The starting design was a 63-residue helical minibinder set against phosphohistidine phosphatase.

Target: MKYITLIRHAAAVHDSSYRDYDRPLRQKGIDKARLNTERLTSLGFQPDLIISSPAERALQTAEIFISESGCGLAPEDILQLESLYLPSPGDILECIQDIDERFSDVFLFSHNNGLSWAAQELSDDRSILMPTGAAVRIELNIDSWQDTAFGKGRRLDFLP

Starting binder: MTREERELEELKENVRDAVEDAPDNGAAQEARRLYEEFLAAVGAGDRERTRALAAEIILTFDR

Computed backbone of the complex, before any changes:
């Protein structure tokens, strides 16, 4: 069994002085990221790999999880992939297919609308709509990450 | 509260948050317009339209 937890970045500022790539989290987003970190931790979900969009709002969401979950990873352990910046669902699938086989529980931080579509396509739940800061855990019925395909997953927890 | 009632309240909260997160003045106007339609659909008990408007709002704003 492999597990993928898809996480949409938390709420960010909308200030024209920032490039989109550089928009940081606003306080509402920080608070929700902390709340959902606590929820994920209390459910016992701890990643052995974190992958993220390099956008500031996604990195800050992942860093809050690292800081407050006790997962043992550090910010420098985050695997940053440009393909997760405003991705298609196919970009997300390819990212998952390329995960090193030593990992079994992966958190992936990225953006809508690709995340919500990927969550629907990977799982048995076509109704998933991920608001900012949301997390959805998917159990993949695969032996190898490269065998990941749409329809191979079952939705577990959804933290909107 | 029933399961359906809890799910609806959660959806309403998520939609409201997405509307408040909409960027710039043009997107904010469209978000408020869709939100008004969403609330009207909720009040009418129109489940399909409620979910369609929620999807449009949540998927479109603040990527």
């Amino acid at each position: 069994m492999k597990y993928i937890t898809l996480i949409r970045h938390a709420a960010a500022v909308h200030d024209s002085s920032y490039r989109d790539y550089d928009r940081p989290l606003r306080q509402k987003g920080i608070d929700k990221a902390r709340l959902n970190t606590e929820r994920l931790t209390s459910l016992g979900f701890q990643p052995d790999l974190i992958i993220s969009s390099p956008a500031e709002r996604a990195l800050q969401t992942a860093e809050i999880f690292i800081s407050e979950s006790g997962c043992g990873l550090a910010p420098e352990d985050i695997l940053q992939l440009e393909s997760l910046y405003l991705p298609s669902p196919g970009d997300i699938l390819e990212c998952i297919q390329d995960i090193d086989e030593r990992f079994s529980d992966v958190f992936l931080f990225s953006h809508n609308n690709g995340l919500s579509w990927a969550a629907q396509e990977l799982s048995d739940d076509r109704s998933i709509l991920m608001p900012t800061g949301a997390a959805v855990r998917i159990e993949l019925n695969i032996d190898s990450w490269q065998d990941t395909a749409f329809g191979k997953g079952r939705r577990l927890d959804f933290l909107p | 509260m029933t399961r359906e009632e809890r799910e609806l309240e959660e959806l309403k909260e998520n939609v409201r948050d997405a509307v408040e997160d909409a960027p710039d003045n043009g997107a904010a106007q469209e978000a408020r317009r869709l939100y008004e339609e969403f609330l009207a659909a909720v009040g009418a008990g129109d489940r399909e339209r409620t979910r369609a408007l929620a999807a449009e709002i949540i998927l479109t704003f603040d990527r």

Binder helix 1 presented D17, E20 and D21 to the target's basic K28, while helix 3 laid A55, I58 and L59 against target L129. The tail, ending in D62 and R63, reached a site lined by target R8, H9, R23, R57 and H111. All structures and binding outcomes here were computed, not measured.

## Step 1: E20->R

The binder with E20->R was predicted to match the incumbent, still the starting design. Reversing this helix 1 charge removed a salt bridge to target K28, and arginine found no lasting partner. The bridge seemed dispensable, but the mutation was not kept.

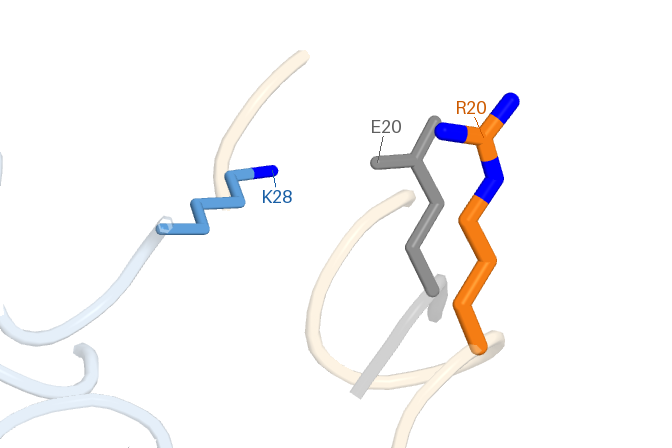
E20->R near target K28, with the old side chain gray, the new one orange and target residues blue. The close-ups each come from a single predicted structure, whose polar contacts are dashed; the text goes by what most predictions agree on, which may be fewer bonds.

## Step 2: L59->Q

Carrying L59->Q, the modelled complex appeared far less stable than the incumbent. Leucine had nestled against target N113, W117 and L129, whereas the variant could not be placed reliably. A polar amide probably suited this largely greasy patch poorly.

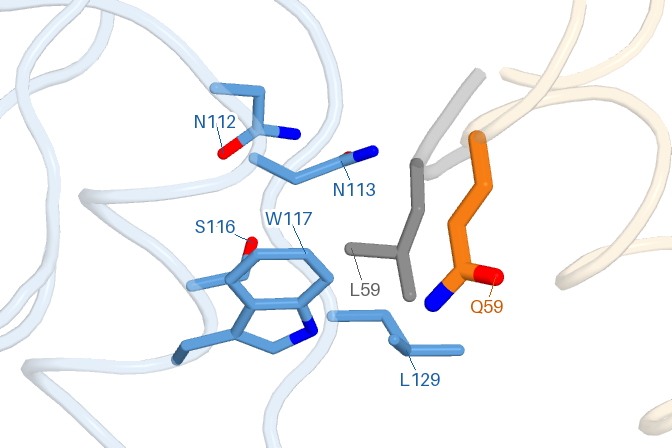
L59->Q among target N113, W117 and L129.

## Step 3: G43->R

With G43->R in place, predicted binding was far stronger, and this became the incumbent. Neither residue at this helix 2 position touched the target steadily. Elsewhere, binder N14 gained a hydrogen bond to target K32, while I58 and L59 lost some contacts. Replacing glycine may have steadied the helix, but the contacts did not explain the gain.

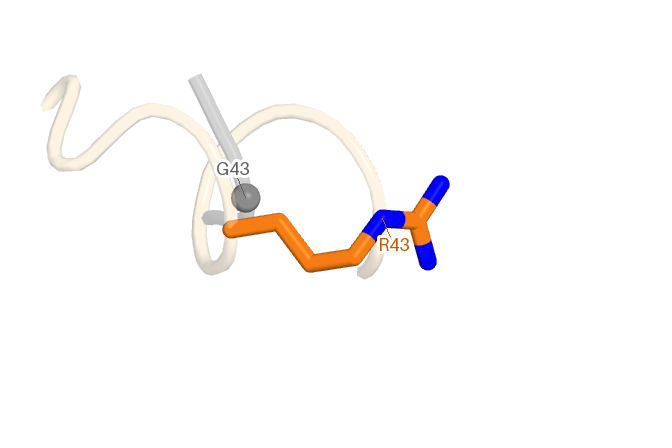
G43->R, with no target residue close enough to draw.

## Step 4: P23->D

Making P23->D sent predicted binding sharply down. The loop proline had rested against target H14, and the aspartate variant had no dependable placement. The ring may have supplied both a contact surface and loop rigidity.

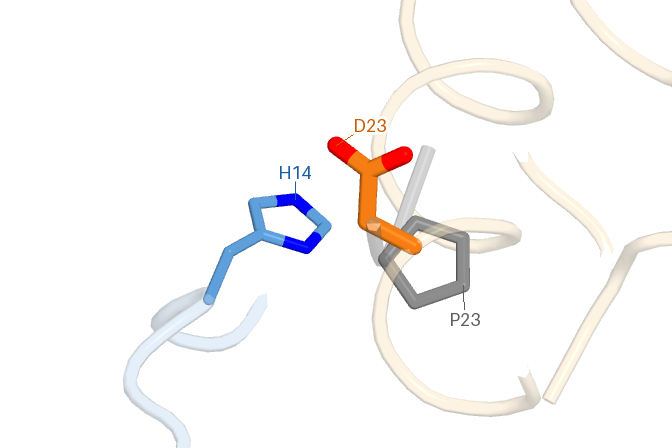
P23->D beside target H14.

## Step 5: R51->M

The model suggested that R51->M left affinity about where it was. On helix 3, arginine had hydrogen-bonded to the target's S127 backbone and leaned on L129, which methionine only grazed. Those contacts apparently mattered little, and the incumbent stayed.

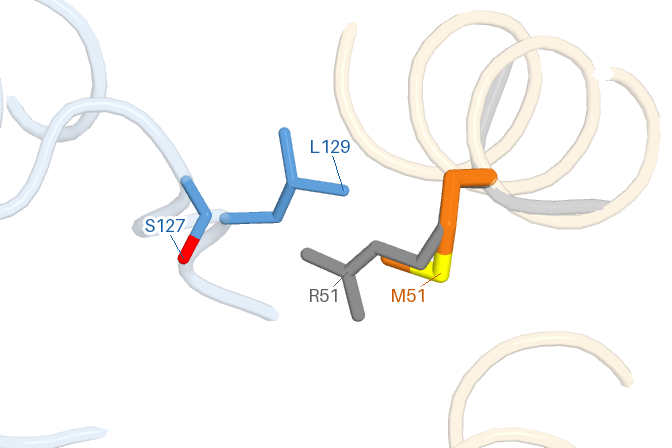
R51->M near target S127 and L129.

## Step 6: E20->R + L59->R

Predicted binding under E20->R + L59->R was severely impaired, with no trustworthy binding geometry. Since E20->R alone had been tolerated in the starting design, the likelier cause was the charge replacing leucine beside target L129.

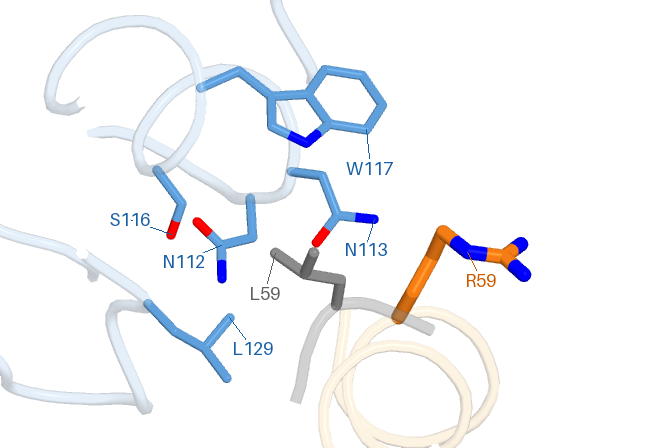
L59->R among target N113, W117 and L129.

## Step 7: P23->E + A55->L

The binder with P23->E + A55->L was predicted to underperform the incumbent badly. Proline had met target H14 and alanine target L129, but the variant's position was uncertain. Losing proline again could have sufficed, though leucine might also have crowded helix 3.

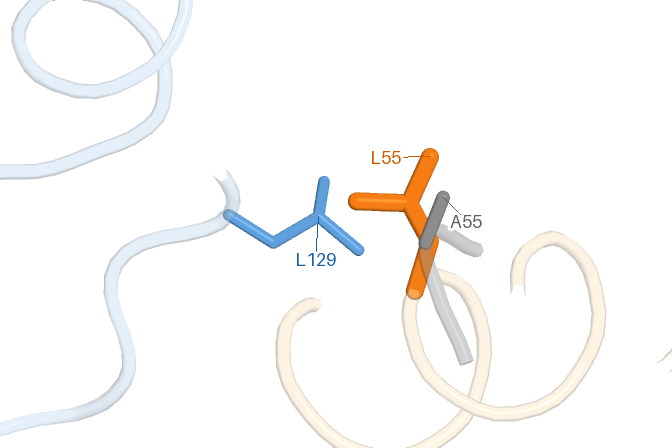
A55->L beside target L129.

## Step 8: E20->I + D21->L

Carrying E20->I + D21->L, the modelled complex appeared much less stable and had no convincing arrangement. Hydrophobic side chains could not replace the salt bridges from E20 to target K28 and from D21 to target R26. Step 1 made D21 the stronger suspect, without isolating it.

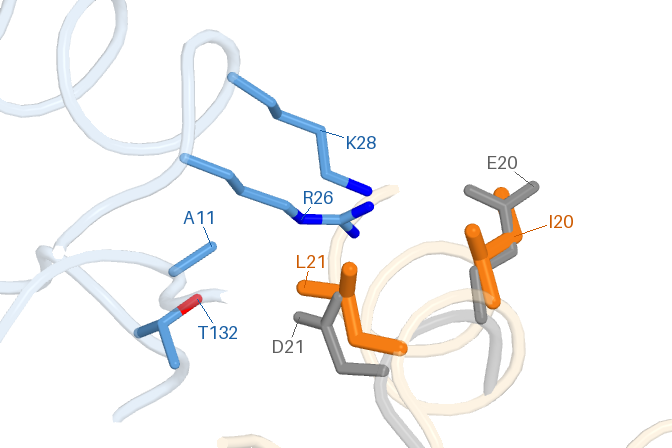
E20->I + D21->L laid onto the earlier pose, near target A11, R26, K28 and T132.

## Step 9: R63->T

With R63->T in place, predicted binding was weaker than for the incumbent. The terminal residue kept its backbone hydrogen bonds to target H9, R57 and H111, but lost contact with L86 and N112. Threonine was probably too short to stand in for arginine.

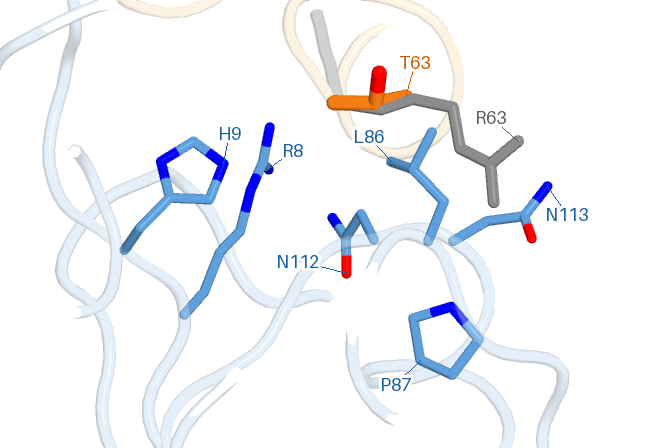
R63->T near target H9, L86 and N112.

## Step 10: R51->W + R63->H

Making R51->W + R63->H lowered predicted binding. Tryptophan lay against target S127 and L129 without arginine's hydrogen bond. Histidine bonded to the target's N112 and N113 backbone but missed L86, and binder N14, D17 and D62 also lost contacts. The two mutations' effects could not be separated.

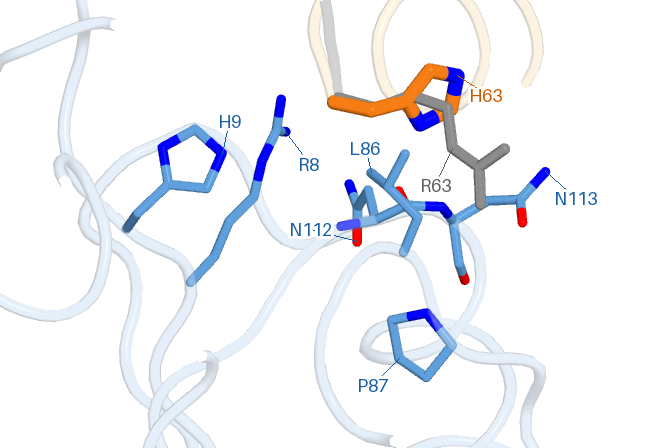
R63->H near target L86, N112 and N113.

## Step 11: D17->N

The model suggested that D17->N left affinity lower than before. Aspartate had formed a salt bridge with target K28, which asparagine scarcely brushed. The short, neutral amide seemingly gave up that attraction without reaching another partner.

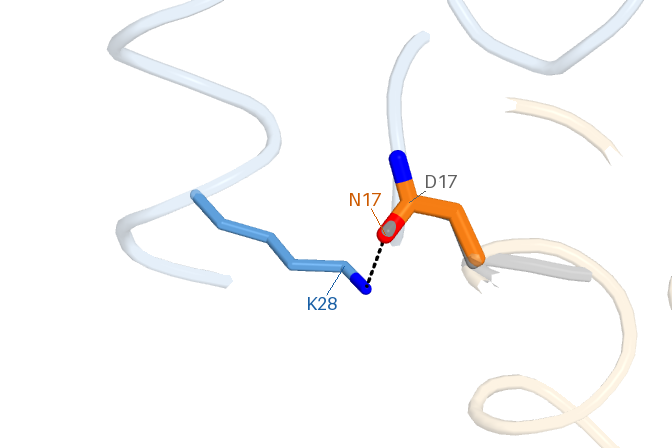
D17->N beside target K28.

## Step 12: N14->Q + R63->M

Predicted binding under N14->Q + R63->M was heavily impaired. Glutamine kept contact with target P131 and reached P160, but lost the hydrogen bond to K32. Methionine retained only a backbone bond to target R57. The loosened tail was a plausible cause, though neither mutation was tested alone.

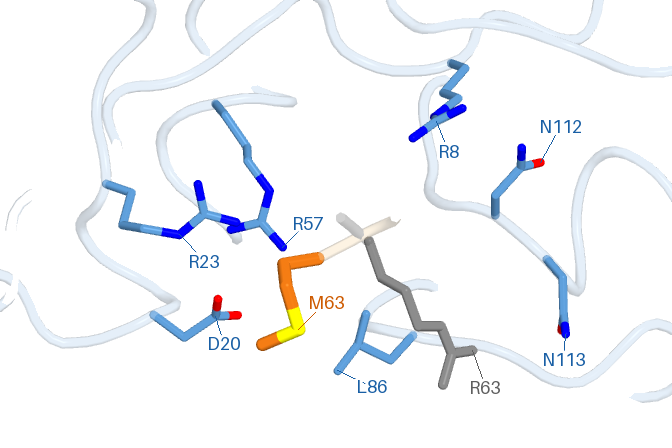
R63->M near target R8, R57, L86 and N112.

## Step 13: P23->I

The binder with P23->I was predicted to fall far short of the incumbent. Isoleucine lost proline's contact with target H14, and the loop's contacts shifted, with binder N25 meeting H14 and binder D24 pairing with target R26. Hydrophobicity alone evidently could not replace proline's shape.

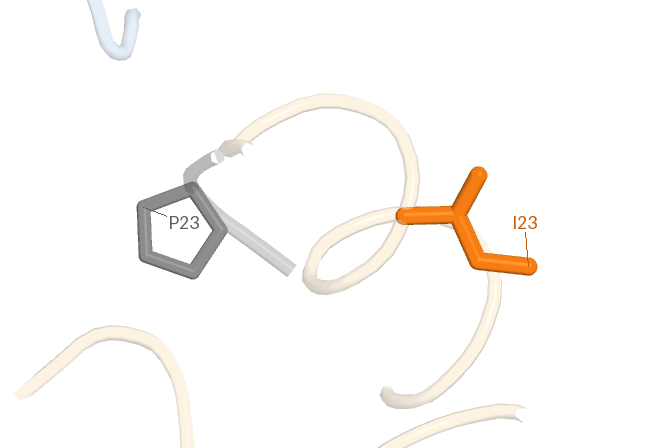
P23->I, with the old binder laid onto the new pose and no target residue close enough to draw.

## Step 14: D21->A

Carrying D21->A, the modelled complex appeared far less stable. Alanine kept the backbone hydrogen bond to target H14 but lost the salt bridge to R26. This pointed to the carboxylate as the valuable part, in line with step 8.

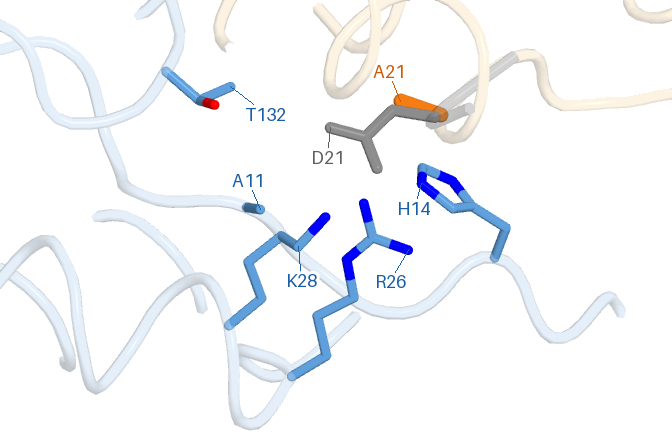
D21->A near target H14, R26 and K28.

## Step 15: E10->Q

With E10->Q in place, predicted binding was about the same, and the incumbent stayed. Glutamine sat more closely against target P160 than glutamate had, while binder N14 and D62 lost hydrogen bonds to target K32 and H14. These changes may have offset each other.

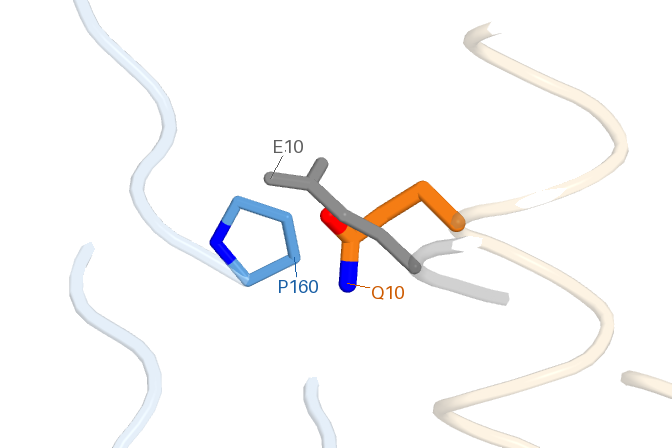
E10->Q beside target P160.

## Step 16: N14->S + A31->I

Making N14->S + A31->I raised predicted binding, and both were carried forward. Serine stayed against target P131 but gave up the bond to K32, while position 31, on helix 2, remained off the interface. Binder I58 regained its backbone bond to target N112, and L59 its contact with W117. Helix 3 may have seated better, but neither mutation could be credited alone.

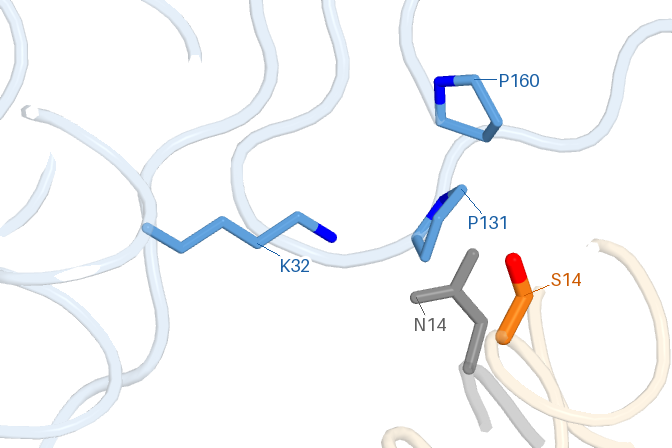
N14->S near target K32, P131 and P160.

## Step 17: T60->S

The model suggested that T60->S left affinity essentially unchanged. Neither side chain at this helix 3 position engaged the target, so losing a methyl group probably mattered little. Threonine was retained.

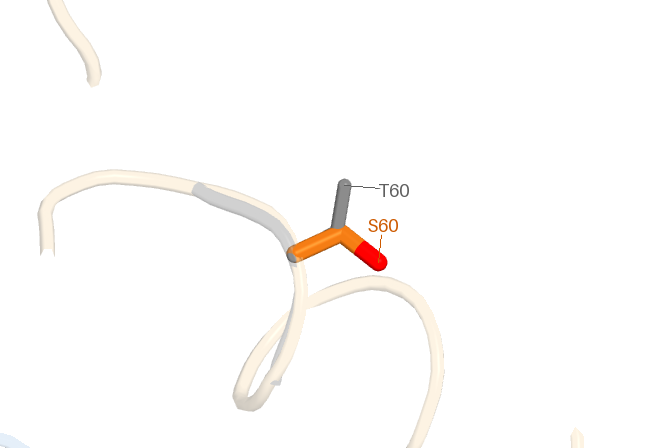
T60->S, with no target residue close enough to draw.

## Step 18: L59->Y

Predicted binding under L59->Y was greatly impaired. Tyrosine kept leucine's partners, touched target S116 and hydrogen-bonded to target Q120, but binder I58 lost its backbone bond to target N112. Despite the added contacts, the large, polar-tipped ring may have disturbed the seating of helix 3.

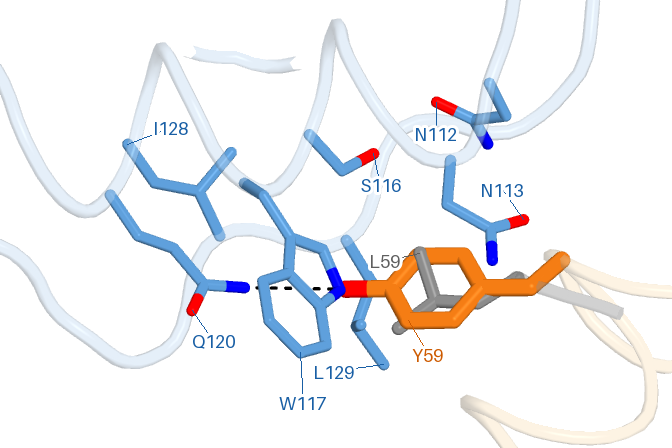
L59->Y among target N113, S116, W117, Q120 and L129.

## Step 19: D17->Q

The binder with D17->Q was predicted to outbind the incumbent and replaced it. Position 17 traded its salt bridge to target K28 for a hydrogen bond to K32 and contact with P131 and P160. Glutamine's extra length probably reached partners that asparagine could not.

Helix 1 contacts shifted broadly. Binder E20 and D21 lost their bridges to target K28 and R26, with D21 now pairing with K32. Binder R6 and E7 came near like charges, target R155 and D125.

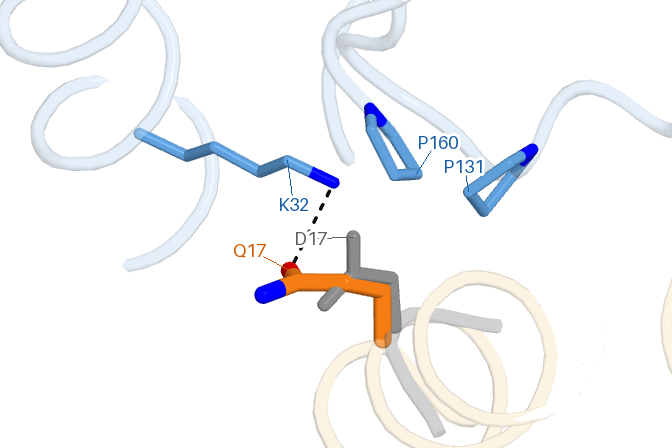
D17->Q near target K32, P131 and P160, with the old binder laid onto the new pose.

## What the target wants

The best design carried N14->S + D17->Q + A31->I + G43->R. It was predicted to bind far better than the start, with a confidently modelled interface.

Final binder: MTREERELEELKESVRQAVEDAPDNGAAQEIRRLYEEFLAAVRAGDRERTRALAAEIILTFDR

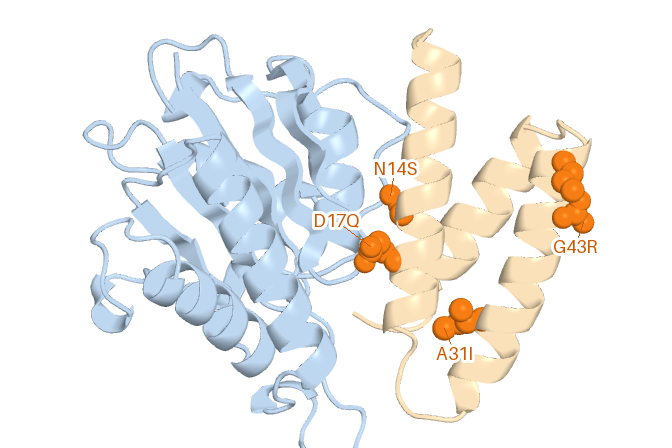
The final complex, with the target pale blue, the binder pale orange and the changed side chains as orange spheres.

The predictions favored a medium-sized hydrophobic leucine at binder position 59, against target N113 and L129. They favored proline at 23 beside target H14, and an acid at 21 facing a basic target residue, R26 or K32. At 63 they preferred arginine, with its side chain along target L86 and N112 and its backbone held by H9, R57 and H111. Neighboring binder D62 paired with target R23 but was never varied.

At binder position 17, glutamine reaching target K32, P131 and P160 did best. Arginine at 43 helped from outside the interface, while serine at 14 and isoleucine at 31 were supported only as a pair. Positions 10, 20, 51 and 60 each tolerated a substitution.

The predictions argued against polar, charged or bulky aromatic replacements for binder L59, against replacing P23 or shortening R63, and against nonpolar residues at 21 or asparagine at 17.